Mutants of a two-helix minibinder against SigA

A tyrosine sat on a loop between two helices of the target, the RNA polymerase sigma factor SigA from Bacillaceae, next to a helical face bearing several leucines. A 65-residue minibinder was modelled against this site. All structures and binding effects described here were computed, and none was measured.

Target sequence: MFDTEEFYLKEVEKNKHLMHYEKLLIVLSKSGYSKAKFKLGQARQELVISITLEYLGSGLSFIDLINEANLGLMRGIEEINKLSDNDELDEHLKPFIHLSLQKALSHLKKQ

Starting binder: PSPALRRSQENGVAEGKAVIARNKKKGLSKEEPDAVLDVALPRIMKKIQKVEEADEAEEALESGN

Here is the predicted structure of the unmutated complex.
């Protein structure tokens, strides 16, 4: 029986190679090509994981945190035209990911 | 990355930009440019992938000692 967490981590490992296409994916994402945006998100899952680890024990499961972090990631990718040529993609994405996690946990705490 | 991989990545970016520019010049609708890129993106990625696979094979041989 496959565990959801195990499946996710396998997909992350499989998609690590997408980092080699990052500059291409950014150019295509800025042009509005949705499949490039999706692949860019697949390429940045190690960033999602690293930030999610900061929120473990918060009241949401690892997978629920990953899901919330990915919503933030995709919001940041939708804003890809704001990424300047001199900025690193991770620094552009981190605030979006943190905000989504913090918002989800703030909502949980109000319940 | 190796010089060969970096050059391949740069060539891929240039090829992607060329596809985008050709689509704009043709006045294609948004959906038509996506269909062209659906074909072009895997082709460009495969060219880069071949260089990466060659680098990994060489590194494995060098580190085997």
């Amino acid at each position: 029986m496959f565990d959801t967490e195990e499946f996710y981590l396998k997909e992350v490992e499989k998609n690590k190679h997408l980092m080699h296409y990052e500059k291409l994916l950014i150019v295509l994402s800025k042009s509005g090509y949705s499949k490039a945006k999706f692949k860019l998100g697949q390429a940045r899952q190690e960033l999602v994981i690293s930030i999610t680890l900061e929120y473990l024990g918060s009241g949401l499961s690892f997978i629920d945190l990953i899901n919330e972090a990915n919503l933030g990631l995709m919001r940041g990718i939708e804003e890809i035209n704001k990424l300047s040529d001199n900025d690193e993609l991770d620094e552009h994405l981190k605030p979006f990911i943190h905000l989504s996690l913090q918002k989800a946990l703030s909502h949980l705490k109000k319940q | 990355p190796s010089p060969a991989l970096r050059r391949s990545q740069e060539n891929g970016v240039a090829e992607g930009k060329a596809v985008i520019a050709r689509n704009k010049k043709k006045g294609l609708s948004k959906e038509e440019p996506d269909a062209v890129l659906d074909v072009a993106l895997p082709r460009i990625m495969k060219k880069i992938q071949k260089v990466e696979e060659a680098d990994e094979a060489e590194e494995a041989l060098e580190s085997g000692n």

The binder's first helix lay along target residues H20 to S31, while its second ran from the loop tyrosine, target Y33, across to target Y21 and H20. Every swap below was in the binder, and each mutant was made from and compared with the baseline, the best design up to that point.

In the presence of D38→M and I48→Y, both in the second helix, predicted binding was greatly diminished. D38 had hydrogen-bonded to target Y33 and formed a salt bridge with target K35, while I48 had packed against target Y21. The mutant had no reliable pose. Methionine cannot form a salt bridge and tyrosine may have crowded Y21, but the two effects were not separated.

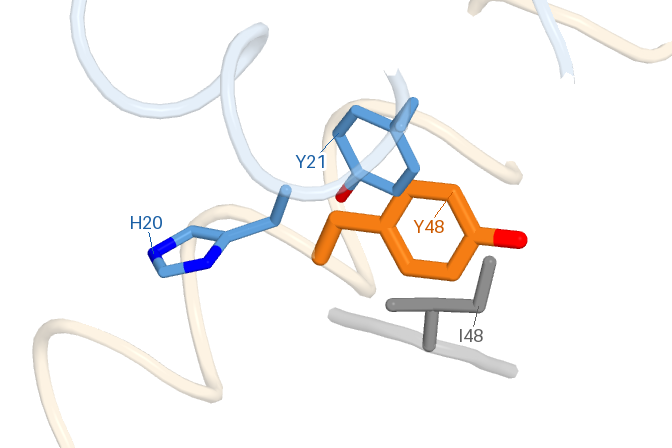
I48→Y overlaid on the baseline pose near target H20 and Y21, with the old side chain gray, the new one orange and target residues blue. Each close-up shows one of several predicted models, with close polar atoms joined by dashes; a bond that most other predictions lack is treated as absent in the text.

With Q9→S in the first helix, modelled affinity fell steeply. Q9 had hydrogen-bonded to the backbone of target H20, and with serine no convincing complex formed. Serine is also polar, but was probably too short to reach that backbone.

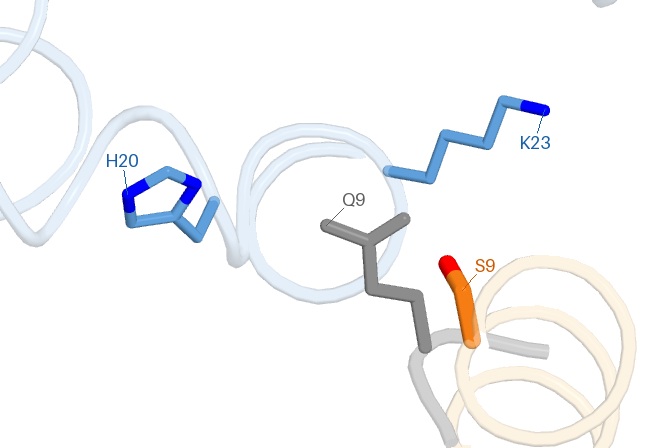
Q9→S beside target H20 and K23.

E52→M, further along the second helix, was predicted to benefit binding. Both glutamate and methionine packed against target H20, so the partner did not change. A flexible, uncharged side chain plausibly suited the histidine ring better than a carboxylate, which is costly to shield from water. This mutant became the baseline.

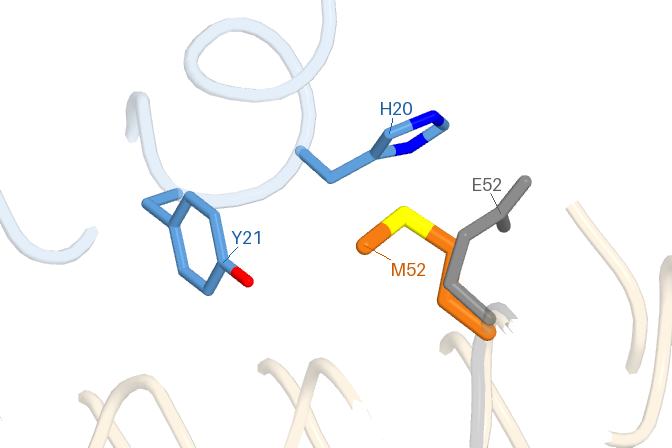
E52→M beside target H20 and Y21.

With L37→N in the second helix, computed binding was much weaker. Leucine had packed against target Y33; asparagine did too, and added a backbone hydrogen bond to it. A smaller nonpolar surface may have cost something here, but the contacts did not explain so large a drop.

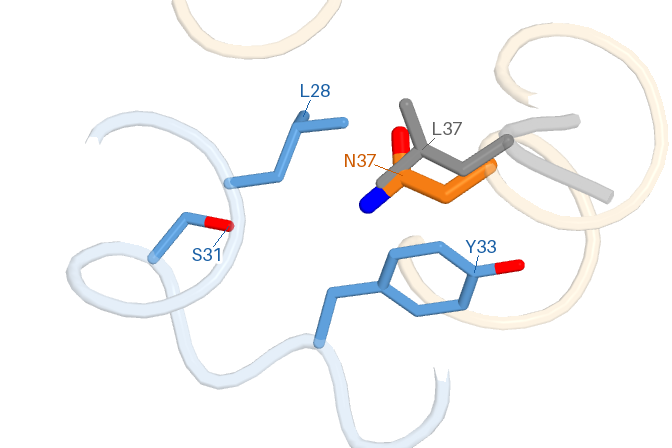
L37→N among target L28, S31 and Y33.

The binder was next modified by I20→T, and its predicted affinity fell sharply. From the first helix, I20 had rested on target V27, L28 and S31, whereas the mutant found no dependable placement. Threonine keeps the branched shape but is smaller and carries a hydroxyl, probably a poor match for this largely nonpolar patch.

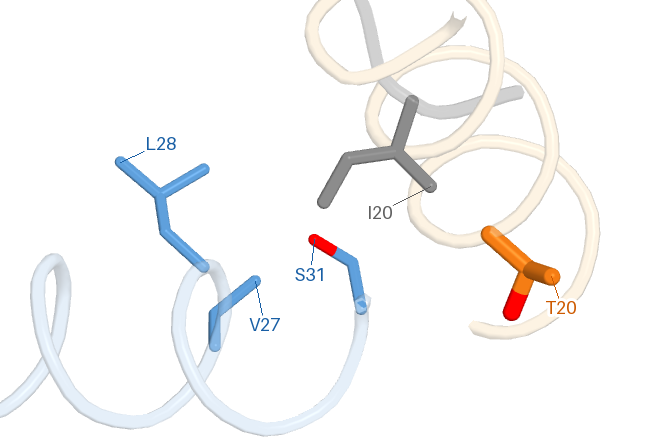
I20→T overlaid on the baseline pose near target V27, L28 and S31.

I48→P was, by prediction, highly detrimental. Isoleucine had lain against target Y21, and with proline the complex could not be placed with confidence. Proline lacks the amide hydrogen that a helix needs, so it may have distorted the second helix as well as removing the packing.

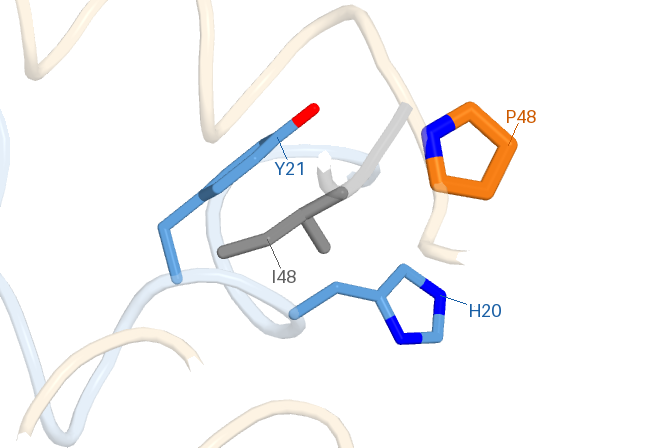
I48→P overlaid on the baseline pose near target H20 and Y21.

In the presence of L37→N and L61→A, modelled binding was diminished. N37 again kept the packing on target Y33 and added a backbone hydrogen bond. Position 61, near the end of the second helix, had no lasting target contact as either residue, so the contacts did not show why this loss was milder than with L37→N alone.

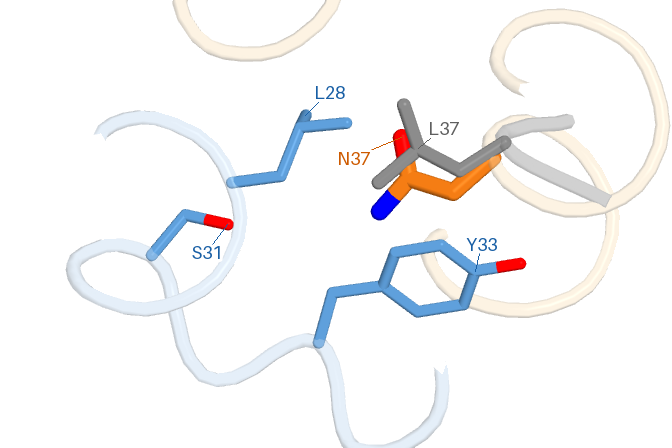
L37→N with target L28, S31 and Y33.

With G12→D, D38→Y and I44→P together, predicted affinity dropped heavily. G12 in the first helix had grazed target L24, I44 in the second had packed on it, and D38 had held target Y33 and K35. No credible pose remained. A charge beside a leucine, a lost salt bridge and a proline within a helix were all possible causes.

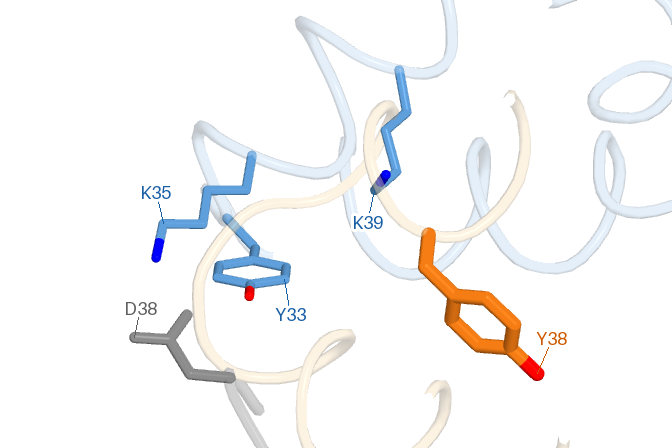
D38→Y overlaid on the baseline pose near target Y33, K35 and K39.

The pair K17→E and L37→N was predicted to be strongly detrimental. K17 in the first helix had packed against target V27, presumably through its long hydrocarbon stem, and the shorter glutamate only brushed it. N37 still lay on target Y33. Since L37→N alone had also fared very badly, the loss could not be assigned to K17→E.

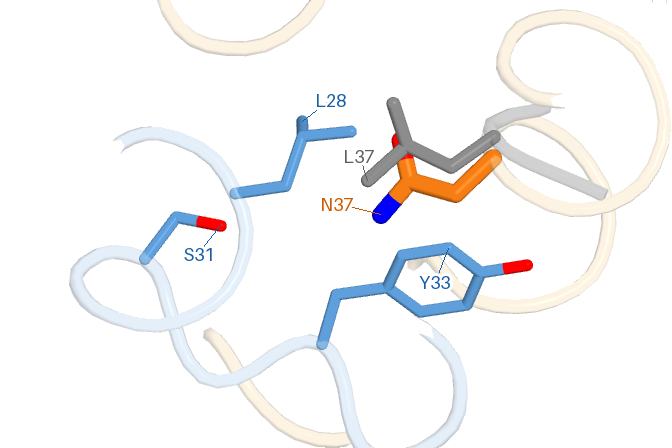
L37→N next to target L28, S31 and Y33.

With L37→N and E58→R, computed binding was weaker. N37 packed on target Y33 and made a backbone hydrogen bond to it, and binder D38 gained packing on the same tyrosine. Position 58, late in the second helix, stayed clear of the target. The added contacts brought no net gain.

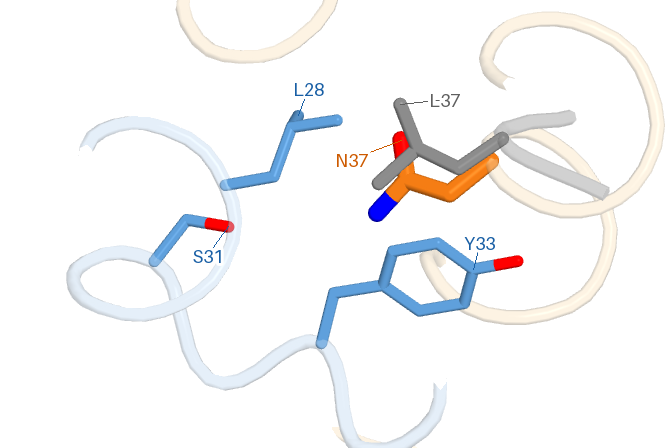
L37→N facing target L28, S31 and Y33.

When the binder was modified by A14→K, E31→K and E58→R, its predicted affinity rose. Position 14 in the first helix and positions 31 and 58 in the second made no steady target contact before or after, so the contacts offered no explanation. The swaps made the binder more positive, which may have altered long-range electrostatics or helix stability, but none could be credited individually. All three were carried into the baseline.

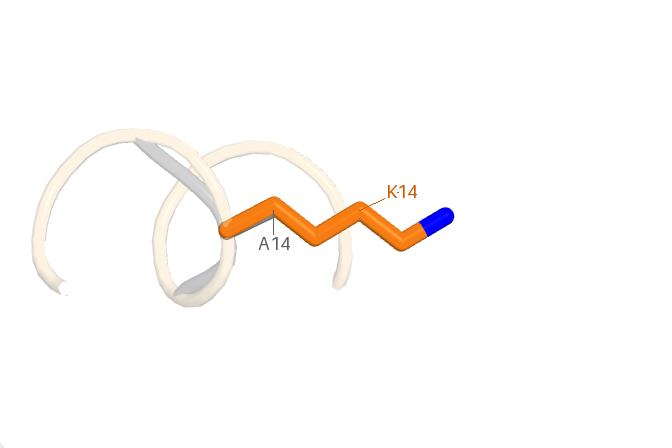
A14→K, with no target residue near enough to be drawn.

K26→Q with L37→N was predicted to harm binding severely. Position 26, at the end of the first helix, remained off the target, and N37 retained the packing on target Y33. The pose shifted, however, and binder P33 took up contact with that tyrosine while binder D34 lost it. The start of the second helix seemed to sit differently against the loop.

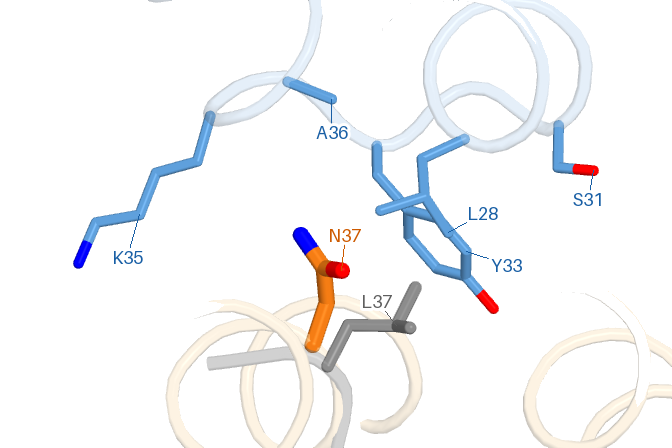
L37→N near target L28, S31, Y33, K35 and A36.

In the presence of P33→S and L37→N, modelled binding was enhanced. Binder position 33, early in the second helix, had no steady target contact as proline or serine. N37 packed on target Y33 as leucine had, and binder V13 lost its contact with target L24, so the contacts did not account for the gain. Every earlier mutant carrying N37 had kept the proline and lost ground, suggesting that serine let the helix accommodate asparagine, although P33→S was never tested alone. Both swaps entered the baseline.

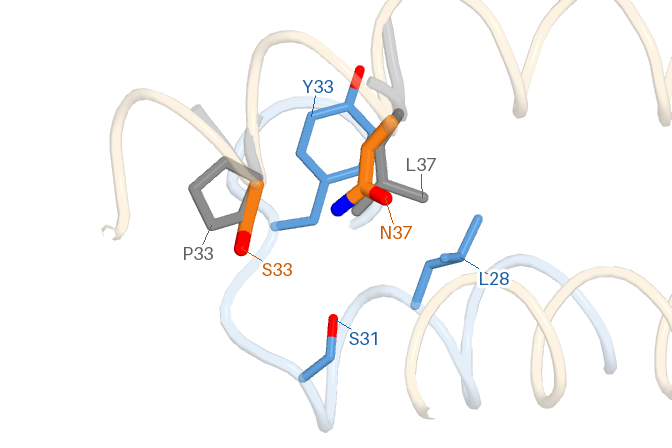
P33→S and L37→N with target L28, S31 and Y33.

With V13→Y, L41→Q and M52→Q, computed affinity fell a long way. V13 in the first helix had packed on target K23, and M52 by now touched both target H20 and Y21. L41, midway along the second helix, had been surrounded by target L24, L25, L28, Y33 and K39. The mutant gave no trustworthy pose. A polar amide among those leucines was a likely liability, though the bulkier Y13 and the polar Q52 may also have contributed.

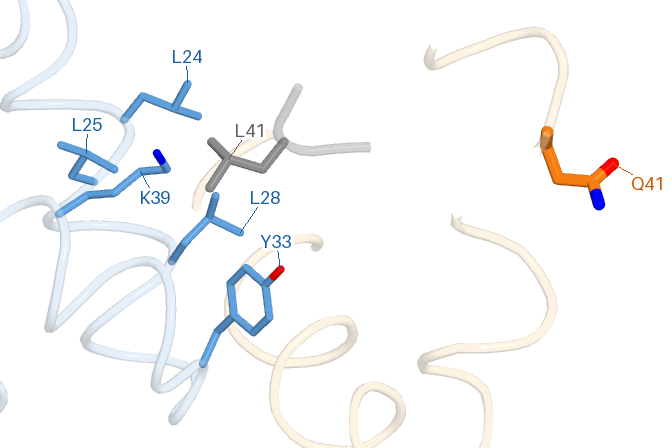
L41→Q overlaid on the baseline pose among target L24, L25, L28, Y33 and K39.

N37→L with L41→F was predicted to be about neutral. The restored leucine kept the packing on target Y33 and added a backbone hydrogen bond. F41 retained target L25, L28, Y33 and K39, gave up L24 and reached K35 and A36, while binder V13 regained target L24. The pocket apparently had room for an aromatic ring, at least in this pairing. The baseline was kept.

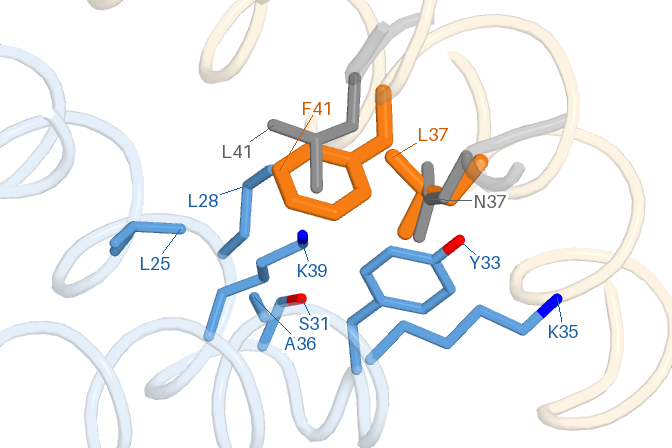
L41→F and N37→L among target L25, L28, S31, Y33, K35, A36 and K39.

In the presence of K17→E and N37→L, predicted binding was essentially unaffected. Glutamate again only skimmed target V27, where lysine had packed. L37 lay against target Y33 with a backbone hydrogen bond, and binder V13 recovered target L24. Either both swaps mattered little or their effects cancelled, and the baseline stayed as it was.

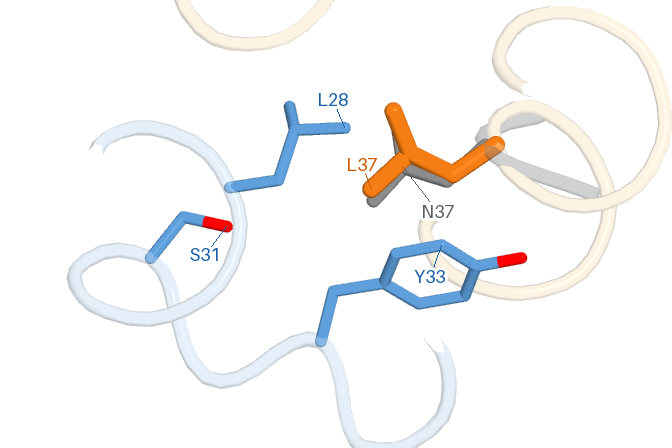
N37→L beside target L28, S31 and Y33.

With D34→F and Q49→E, both in the second helix, modelled affinity fell drastically. D34 had packed against target Y33 and Q49 had lightly touched target Y21, but the mutant had no well-defined pose. Phenylalanine may have crowded the loop, or the new charge may have been unwelcome near Y21; the pair could not distinguish these.

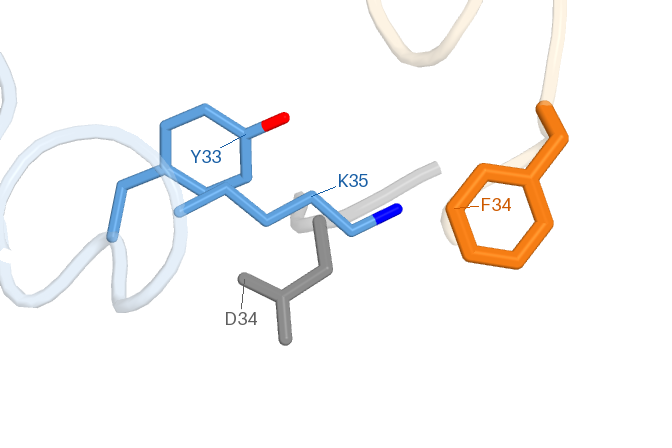
D34→F overlaid on the baseline pose near target Y33 and K35.

The best design overall carried A14→K, E31→K, P33→S, L37→N, E52→M and E58→R. It was predicted to bind far better than the starting binder, with a confidently modelled interface that also included a hydrogen bond from binder K30 to the backbone of target G32.

Final binder: PSPALRRSQENGVKEGKAVIARNKKKGLSKKESDAVNDVALPRIMKKIQKVMEADEAREALESGN

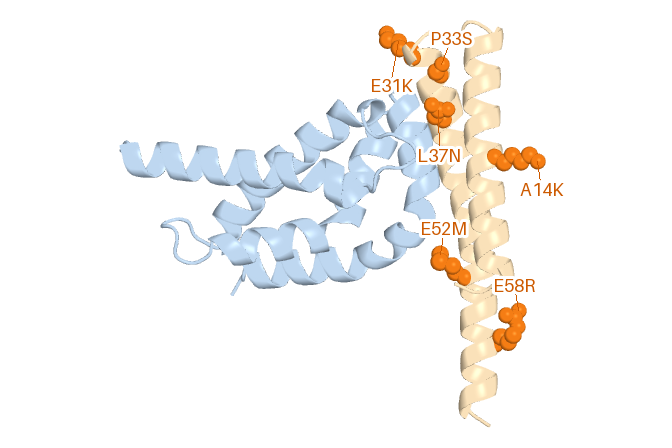
The final complex, with the target pale blue, the binder pale orange and side chains that differ from the start shown as orange spheres.

Taken together, the predictions favored a nonpolar core held between polar anchors. The core placed isoleucine at binder position 20 against target V27, L28 and S31, and leucine at 41 among the target leucines, where phenylalanine was tolerated alongside N37→L. Binder I44 covered target L24, while I48, M45 and M52 lined target Y21 and neighboring residues, with methionine preferred over glutamate at 52. One anchor was the long glutamine at 9, reaching the backbone of target H20. The other was aspartate at 38, bonded to target Y33 and K35, although it was only replaced together with other residues. Binder positions 34 and 37 also lay against target Y33, and asparagine at 37 was favored only in the company of serine at binder position 33.

The predictions argued against shortening Q9, making position 20 polar or putting proline into the contact stretch of the second helix. Less directly, since these came in combined swaps, they disfavored removing the charge at 38, a polar residue at 41 and bulky aromatics at 13, 34 or 48. Added positive charge away from the interface was favored as a group of swaps, for reasons the contacts did not reveal.